The starting design was a nanobody directed against a putative group V salivary lipocalin from Rhipicephalus ticks. Its structures and all outcomes below were computed, and no binding measurement supports them.

Target: MFHKRVQSHGLILLFAISLYVGSRGSNLETNHISDATQSNAQMSDISGNSVSLQGSNFDGTLDLREVLNTSEDYWVYYQTYSNKYEMYINETNMTIFTTCIRHHKLELTEDEYNFTLYESLNGIKAEENCTGKFINFTLTAGTNKPPKAMQVYPGSEKRPEYMATLEYTDPDSHNCNVYSISYLVTDLANDTGTCEMHIKDSYVHRGPTNSCLTYYNTNCKGKKYQPYIPECNNTDQRDRNSL

Starting nanobody: QVQLVESGGGPVEAGGSLRLSCAASGRTGRIRTLAWFRQAPGKEREFLSVLFVLLDKTSIADSVKGRFTMSRDPAKITVYLQMNGLKPEDTAVYYCAALLLYRYQRKPGLDDFSDWGQGTQVTVSS

Backbone model:
């Protein structure tokens, strides 16, 4: 059940540089998503917003289930938004660096991708189970093409936080992938040009493939932040720490 | 969502002390700050204190500095507000609130506390 409101259907706060209270809505530009097949796709009625058909897989070349059908973890290698978070409350500044972000598959079905998000916050390990619900964007009825997008629900939350749309994948291997990330919260509107590059664990030491990097540099707007650091290969860095 | 449950409120005489507790459950792994607020009848909600979880550091609003102290139980996601030298002006509903850090969020502040307890009434008699 998509919940409320804000738009009465759903509200999401995504972990992105471009997230906003009071919405740096000026960060949300349709230009930040690729112009040609831009994910201004019209999602079926989560919030009543007019969402373009960009999330549908018109030619069928991108199959998110196929990409996610692996036992390997995916590391977030590059992202277009800062992994440094600051908060300032009562004259006190707290800074958090988020690193070693990875997705670990728990279960993949026709409709859902269940995974654990692992990350390091100033060296303190954290994890959270998430559900990705695949999106059928066939507002133009009748497509039976595989999904290329999912809405992600953290924990037991009843509202999705973000939509992840697969924009590029390495042929056959799926070693390197590029996603666009969209917030599902209108009062916290953000640039839709937010991207993440995900690399399989077995390949991540080599960095991105040439074609994956070319796609990212050409189509993703923003700076190139790298939450994947050499320390991520330490198994102690992969272990969960309590806060 | 984080569930927050306050306790420890009640009537107290002026000059007295109370210790409020706030226990957190649910999606607690994303909590970055826990804070105390209060709201007196007909007034706007007032910030009192904050715990920065990753720094293990508290900060107290000037209006109650020297009388109120915030602390935590290191074994649990539980925070306390020790209130000394209570005055009739301290009569209010006291709220615990959590600010969660989402990976895509930038520069959260006081307006970003998203999860609130139901509050506990403190009534200070003269």
């Amino acid at each position: 059940m998509f919940h409320k409101r804000v738009q009465s259907h759903g509200l999401i706060l995504l972990f992105a540089i471009s997230l906003y209270v009071g919405s740096r809505g000026s960060n949300l530009e349709t230009n930040h998503i690729s112009d040609a097949t831009q994910s201004n796709a019209q999602m079926s009625d989560i919030s009543g917003n007019s969402v373009s058909l960009q999330g549908s897989n018109f030619d069928g070349t991108l199959d998110l289930r196929e990409v996610l059908n692996t036992s390997e973890d995916y590391w977030v290698y590059y992202q277009t938004y800062s992994n440094k978070y600051e908060m300032y409350i009562n004259e006190t500044n707290m800074t958090i660096f988020t690193t070693c972000i990875r997705h670990h598959k728990l279960e993949l079905t026709e409709d859902e991708y269940n995974f654990t998000l692992y990350e390091s916050l100033n060296g303190i390990k954290a994890e959270e189970n998430c559900t990705g619900k695949f999106i059928n964007f066939t507002l133009t009825a009748g497509t039976n093409k595989p999904p290329k997008a999912m809405q992600v629900y953290p924990g037991s939350e009843k509202r999705p936080e973000y939509m992840a749309t697969l924009e590029y994948t390495d042929p056959d291997s799926h070693n390197c992938n590029v996603y666009s990330i969209s917030y599902l919260v209108t009062d916290l509107a953000n640039d839709t040009g937010t991207c993440e590059m995900h690399i399989k664990d077995s390949y991540v030491h080599r960095g991105p493939t040439n074609s994956c990097l070319t796609y990212y540099n050409t189509n993703c707007k923003g700076k190139k932040y790298q939450p994947y650091i050499p320390e991520c290969n330490n198994t102690d860095q992969r272990d969960r720490n309590s806060l | 969502q984080v569930q927050l449950v306050e306790s420890g409120g009640g009537p107290v005489e002026a000059g007295g002390s109370l210790r409020l507790s706030c226990a957190a459950s649910g999606r607690t792994g994303r909590i970055r700050t826990l804070a105390w607020f209060r709201q007196a009848p007909g007034k706007e909600r007032e910030f009192l204190s904050v715990l920065f979880v990753l720094l293990d550091k508290t900060s107290i609003a000037d209006s109650v500095k020297g009388r109120f102290t915030m602390s935590r139980d290191p074994a649990k996601i539980t925070v306390y507000l020790q209130m000394n030298g209570l005055k009739p002006e301290d009569t209010a509903v006291y709220y615990c609130a959590a600010l969660l850090l989402y990976r895509y969020q930038r520069k959260p502040g006081l307006d970003d506390f998203s999860d609130w307890g139901q509050g506990t009434q403190v009534t200070v008699s003269s």

Numbering runs sequentially along each chain, without an antibody scheme. Nanobody Phe52 lay against target Met87, Ile89, Thr92 and Met94, a largely hydrophobic strand surface, with Phe47 and Val50 also meeting target Ile89. In CDR1, Arg27 formed salt bridges to target Glu128 and Glu161, and Arg30 to target Glu119 and Glu128. CDR3 reached target Tyr81, Tyr85, Tyr183 and Glu196. Each mutant was built from and compared with the best design so far, called the template.

## Mutant 1: CDR3

Leucine 101 was changed to arginine, arginine 103 to valine and arginine 106 to leucine. Leu101 had rested on target Tyr85, Arg103 had bonded to that residue's backbone and paired with target Glu196, and Arg106 had no stable partner. The mutant ranked far worse and could not be placed reliably. Losing the salt bridge may have contributed.

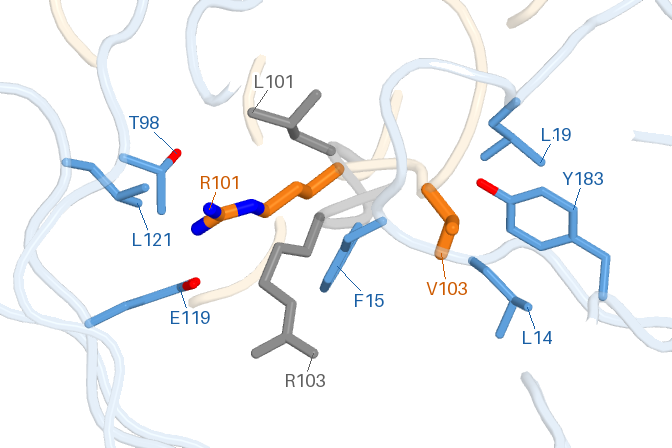
Arginine 103 to valine and leucine 101 to arginine, overlaid on the template's pose near target Glu119, Leu121 and Tyr183, with old side chains gray, new ones orange and target residues blue. Here and below, any dashes link polar atoms that lie close in one sampled model; the description keeps to bonds found in a majority of the models.

## Mutant 2: all three CDRs

This mutant took arginine 32 to glycine, phenylalanine 52 to threonine and arginine 103 to leucine. Arg32 had touched target Met87 and Ile96, Phe52 the hydrophobic strands, and Arg103 target Tyr85 and Glu196. It scored far below the template, with no dependable pose. Removing two large side chains around target Met87 plausibly left that surface poorly covered.

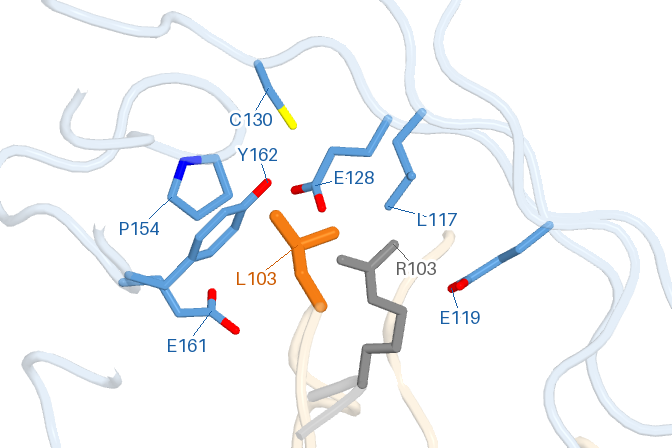
Arginine 103 to leucine, with target Glu128, Pro154, Glu161 and Tyr162.

## Mutant 3: CDR3

The mutations were leucine 99 to valine, lysine 107 to proline and aspartate 111 to glutamate. Leu99 had grazed target Met87 and Lys107 target Glu86, while Asp111 had no consistent contact. The combination was computed to be unfavorable. Val99 settled on target Met87 and Pro107 on target Tyr85, but the pose moved and Arg103 lost its hydrogen bond to the Tyr85 backbone. Proline may have constrained the loop awkwardly.

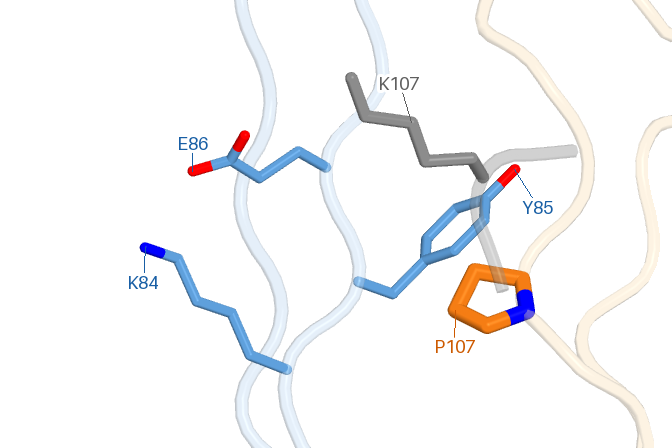
Lysine 107 to proline, with target Lys84, Tyr85 and Glu86.

## Mutant 4: CDR3

Tyrosine 104 to isoleucine accompanied glycine 109 to asparagine and leucine 110 to phenylalanine. Tyr104 had lain against target Tyr81, Ile181 and Tyr183, Gly109 had brushed target Tyr88 and Ile89, and Leu110 had met Ile89. By the model, this mutant was much less likely to bind. Its placement was uncertain, so no contacts could explain why.

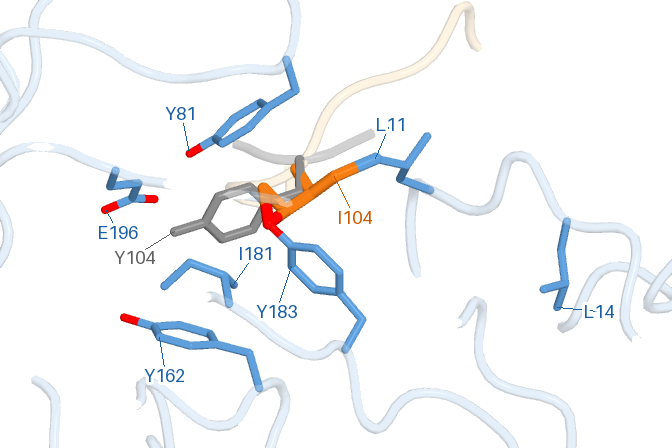
Tyrosine 104 to isoleucine, with target Tyr81, Ile181 and Tyr183.

## Mutant 5: CDR2 and CDR3

Phenylalanine 52 was changed to serine, leucine 54 to tryptophan and glycine 109 to phenylalanine. Phe52 had covered the hydrophobic strands, Leu54 had reached target Ile96, Leu121 and Leu243, and Gly109 had skimmed target Tyr88 and Ile89. The set was predicted to be very harmful, and no reliable complex emerged. Serine probably left a gap, while the new rings may have crowded their sites.

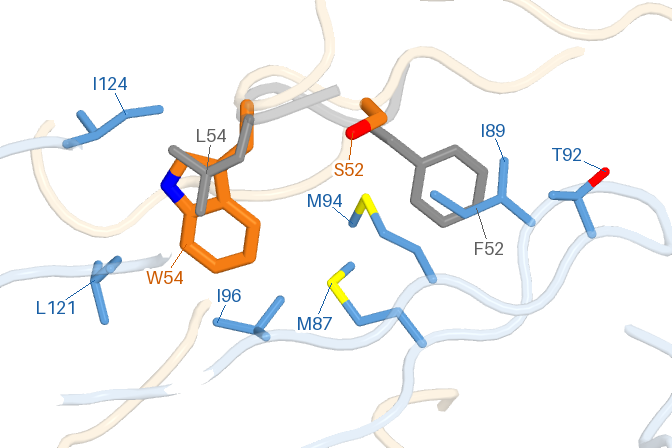
Leucine 54 to tryptophan and phenylalanine 52 to serine, with target Met87, Ile89, Met94 and Leu121.

## Mutant 6: CDR3

Here the mutations were arginine 103 to tyrosine, arginine 106 to threonine and proline 108 to alanine. Arg103 had engaged target Tyr85 and Glu196, Arg106 had no steady partner, and Pro108 had rested on target Met87. The mutant ranked better and became the template.

In a shifted pose, Tyr103 lay among target Leu117, Pro154, Glu161 and Tyr162, hydrogen bonding to target Glu128 and the Glu161 backbone. Thr106 made a main-chain hydrogen bond with target Glu86, and Ala108 did so with Glu86 and Tyr88. Unlike proline, alanine has an amide hydrogen to donate, which may have helped CDR3 pair with this strand, although no mutation was tested alone.

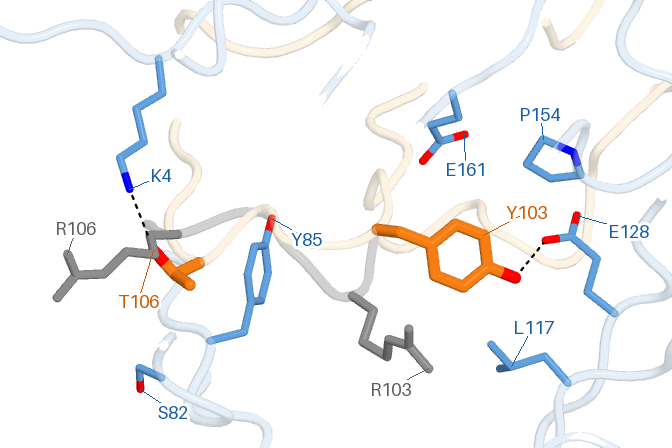
Arginine 103 to tyrosine and arginine 106 to threonine, with target Ser82, Glu128, Pro154 and Glu161.

## Mutant 7: CDR1 and CDR3

Arginine 27 to lysine was combined with alanine 108 to asparagine and glycine 109 to tryptophan. Arg27 had bridged target Glu128 and Glu161, Ala108 had paired with the target strand, and Gly109 had lightly touched target Tyr88 and Ile89. The result scored far below the template and lacked a trustworthy pose. Added bulk may have obstructed the strand pairing.

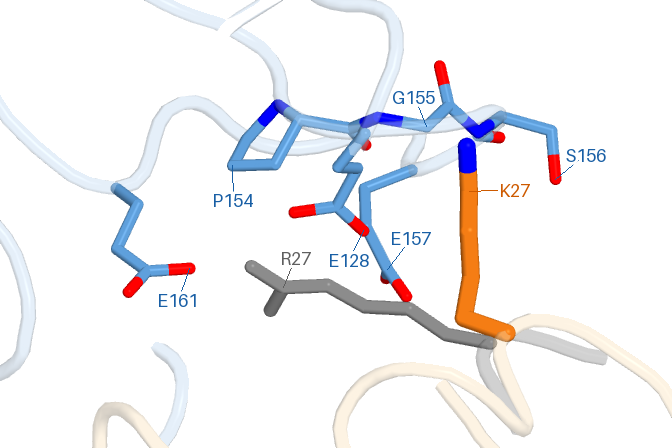
Arginine 27 to lysine, overlaid on the template's pose near target Glu128, Pro154 and Glu161.

## Mutant 8: all three CDRs

This mutant carried arginine 27 to lysine, valine 50 to leucine and aspartate 111 to glutamate. Arg27 had held target Glu128 and Glu161, Val50 had met target Ile89, and Asp111 had grazed target Met1. Though conservative, the mutations were computed to be highly unfavorable, leaving the pose unresolved. Lysine keeps the charge but may span two carboxylates less well than arginine's broad guanidinium group.

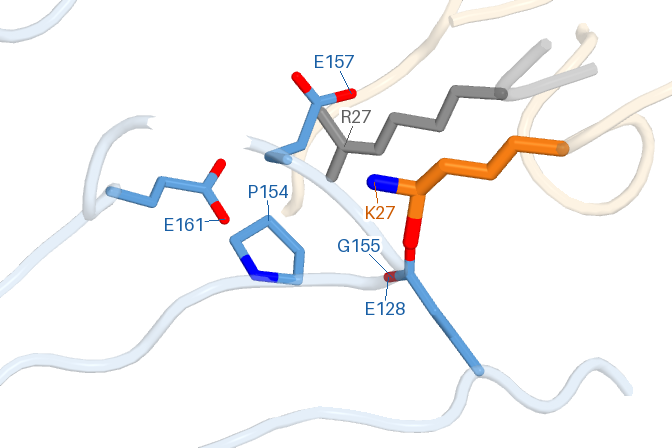
Arginine 27 to lysine, with target Glu128, Glu157 and Glu161.

## Mutant 9: CDR2 and CDR3

Leucine 54 was changed to arginine, leucine 55 to valine and tyrosine 104 to lysine. The leucines had covered target Met94, Ile96 and Leu121, and Tyr104 had sat among target Tyr81, Tyr162, Ile181 and Tyr183, bonding to target Glu196. The mutant ranked far worse. As the pose shifted, Arg54 lost target Ile96, Val55 kept Met94, and Lys104 lost the Glu196 bond. Charged groups probably suited these nonpolar and aromatic surroundings poorly.

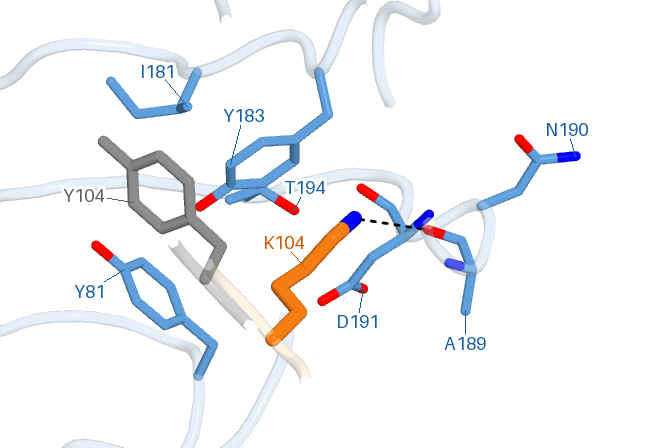
Tyrosine 104 to lysine, with target Tyr81, Tyr183 and Asp191.

## Mutant 10: CDR1 and CDR3

The mutations were threonine 33 to isoleucine, tyrosine 103 to isoleucine and glycine 109 to aspartate. Thr33 had touched target Met87, Tyr103 had bonded to target Glu128 and Glu161, and Gly109 had skimmed target Tyr88 and Ile89. The model judged this mutant less likely to bind. The nanobody moved and Ile33 gained target Ile89, but Ile103 met only target Tyr183, and Asp109 made only glancing contacts. Losing the backbone bond to Glu161 may have mattered.

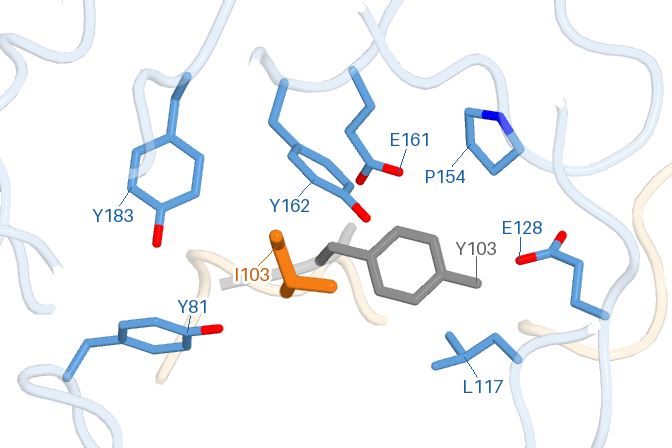
Tyrosine 103 to isoleucine, with target Glu128, Glu161 and Tyr183.

## Mutant 11: all three CDRs

Arginine 27 to isoleucine came with phenylalanine 52 to proline and leucine 99 to glycine. Arg27 had paired with target Glu128 and Glu161, Phe52 had covered the hydrophobic strands, and Leu99 had brushed target Tyr85 and Met87. These were predicted to be very harmful, and no credible pose remained. Two likely anchors had been removed together.

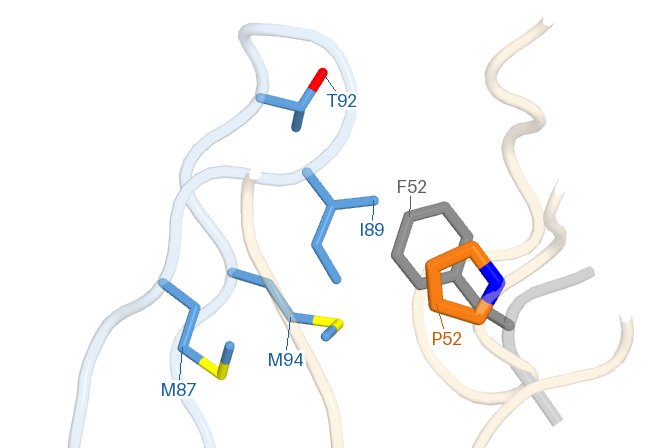
Phenylalanine 52 to proline, with target Met87, Ile89, Thr92 and Met94.

## Mutant 12: CDR3

This mutant took leucine 99 to isoleucine, leucine 101 to lysine and glycine 109 to threonine. Leu101 had rested on target Tyr85, while Leu99 and Gly109 had only skirted the same strand. It scored above the template and replaced it. Lys101 still lay on target Tyr85, and the other two remained peripheral. In the adjusted pose, Ser59 gained a hydrogen bond to target Thr92 and Arg32 reached target Tyr85, so the benefit may have been indirect.

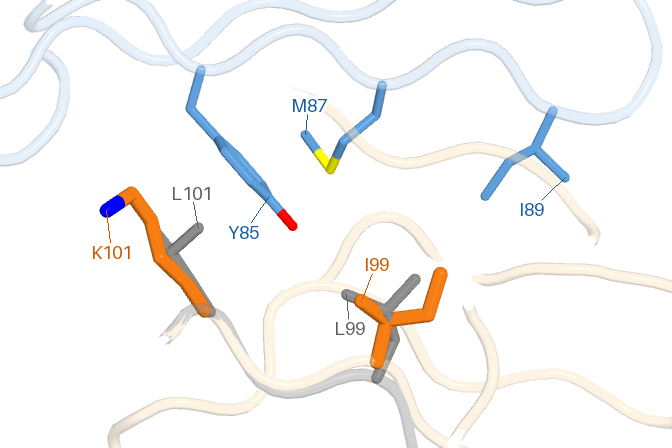
Leucine 101 to lysine and leucine 99 to isoleucine, with target Tyr85, Met87 and Ile89.

## Mutant 13: all three CDRs

Threonine 33 was changed to alanine, leucine 55 to aspartate and tyrosine 104 to glycine. Thr33 had by then only grazed target Met87 and Ile89, Leu55 had met target Met94, and Tyr104 had touched target Tyr183 and Leu188. The set was predicted to be helpful and was carried forward.

Asp55 kept target Met94, while Ala33 and Gly104 made little contact. The pose shifted, bringing Leu54 onto target Met94 and Asn122 and Arg32 onto target Met87. Tyr103 now occupied the site around target Ile181, Tyr183 and Glu196 that Tyr104 had once held. Glycine may have given it room or flexibility that isoleucine and lysine could not.

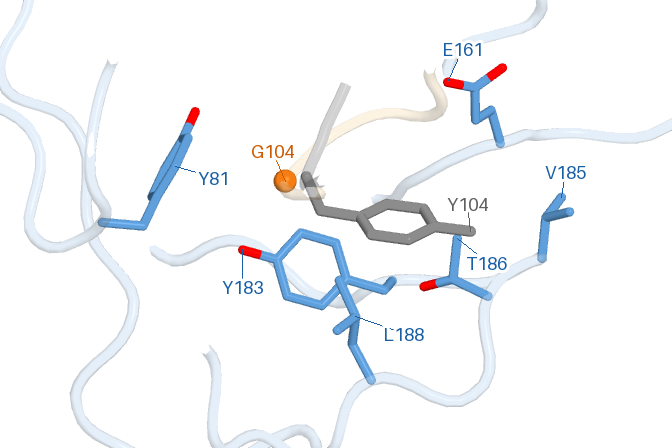
Tyrosine 104 to glycine, with target Tyr81, Tyr183 and Leu188.

## Mutant 14: CDR2

The mutations were phenylalanine 52 to valine, leucine 54 to methionine and serine 59 to arginine. Phe52 and Leu54 had together covered target residues from Met87 to Ile96 and from Leu121 to Ile124, and Ser59 had bonded to target Asn90 and Thr92. The mutant ranked far worse. In an altered pose, Val52 lost target Ile89 and Thr92, Met54 kept only target Ile96 and Leu121, and both Arg59 and Ile60 lacked the earlier bonds to target Asn90. Hydrophobicity alone apparently could not replace shape.

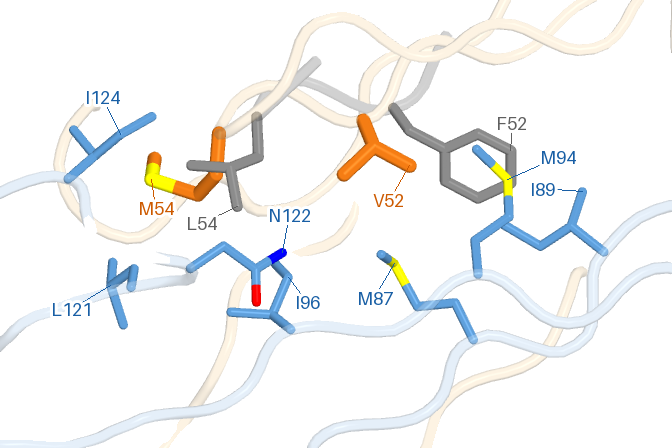
Leucine 54 to methionine and phenylalanine 52 to valine, with target Met87, Ile89, Ile96 and Leu121.

## Mutant 15: CDR2 and CDR3

Serine 59 to glycine was combined with tyrosine 103 to alanine and threonine 106 to glutamate. Ser59 had bonded to target Asn90 and Thr92, Tyr103 to target Glu161 and Glu196, and Thr106 to target Glu86. The set was predicted to be harmless but no improvement, so the template stayed. The Asn90 bonds vanished, while Lys57 gained one to target Asn93. Ala103 and Glu106 preserved their backbone bonds to target Glu161 and Glu86, suggesting that the main chain carried much of this interaction.

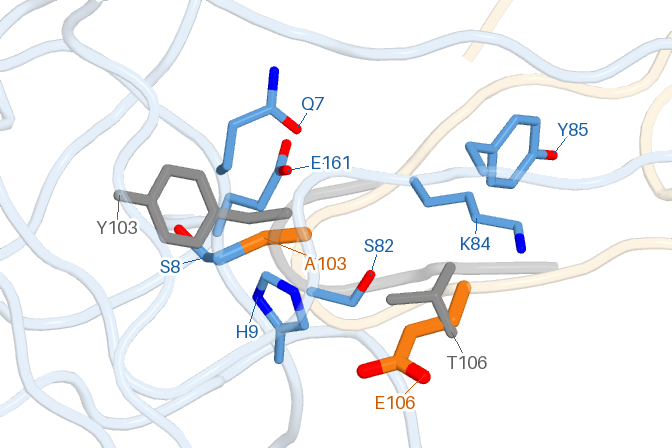
Tyrosine 103 to alanine and threonine 106 to glutamate, with target Ser82, Lys84 and Glu161.

## Mutant 16: CDR2 and CDR3

Leucine 54 was changed to isoleucine, tyrosine 103 to arginine and threonine 106 to arginine. Leu54 had touched target Met94, Ile96, Leu121, Asn122 and Ile124, Tyr103 had filled the site beside target Glu196, and Thr106 had met target Ser82 and Glu86. The mutant scored below the template. Both arginines kept their backbone bonds, and Arg103 formed a salt bridge with target Glu196, but Ile54 retained only target Ile96 and Leu121. Reduced packing may have outweighed the new charge pair.

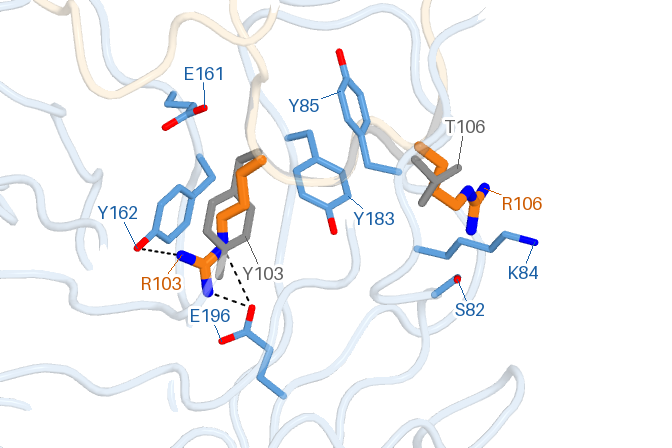
Tyrosine 103 to arginine and threonine 106 to arginine, with target Ser82, Tyr162 and Glu196.

## The resulting design

Mutant 13, which also carried the mutations of mutants 6 and 12, was the best overall. It ranked far better than the starting design, and its interface was predicted with confidence.

Final nanobody: QVQLVESGGGPVEAGGSLRLSCAASGRTGRIRALAWFRQAPGKEREFLSVLFVLDDKTSIADSVKGRFTMSRDPAKITVYLQMNGLKPEDTAVYYCAAILKYYGQTKATLDDFSDWGQGTQVTVSS

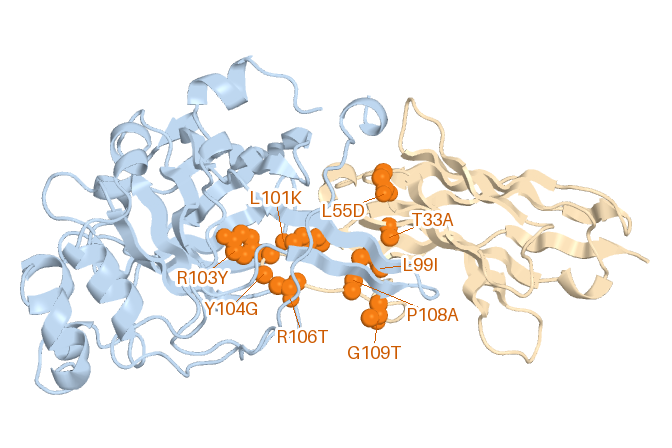
The final complex, with the target pale blue, the nanobody pale orange and side chains that differ from the start as orange spheres.

The predictions favored a binder that covered target Met87, Ile89 and Met94 with an aromatic ring at position 52, extended that packing toward target Leu121 with leucine at 54, and faced target Glu119, Glu128 and Glu161 with arginines at 27 and 30. Every mutant replacing Arg27, Phe52 or Leu54 ranked lower, although each carried other mutations and Arg30 was never varied.

In CDR3, the predictions favored backbone hydrogen bonds from position 103 to target Glu161 and from 106 and 108 to target Glu86 and Tyr88. Tyrosine, threonine and alanine served at these positions, with some latitude at the first two, alongside glycine at 104 and threonine at 109. They argued against large rings at 109, proline within the pairing segment, charge at 54, and giving up hydrophobic fit for an extra salt bridge.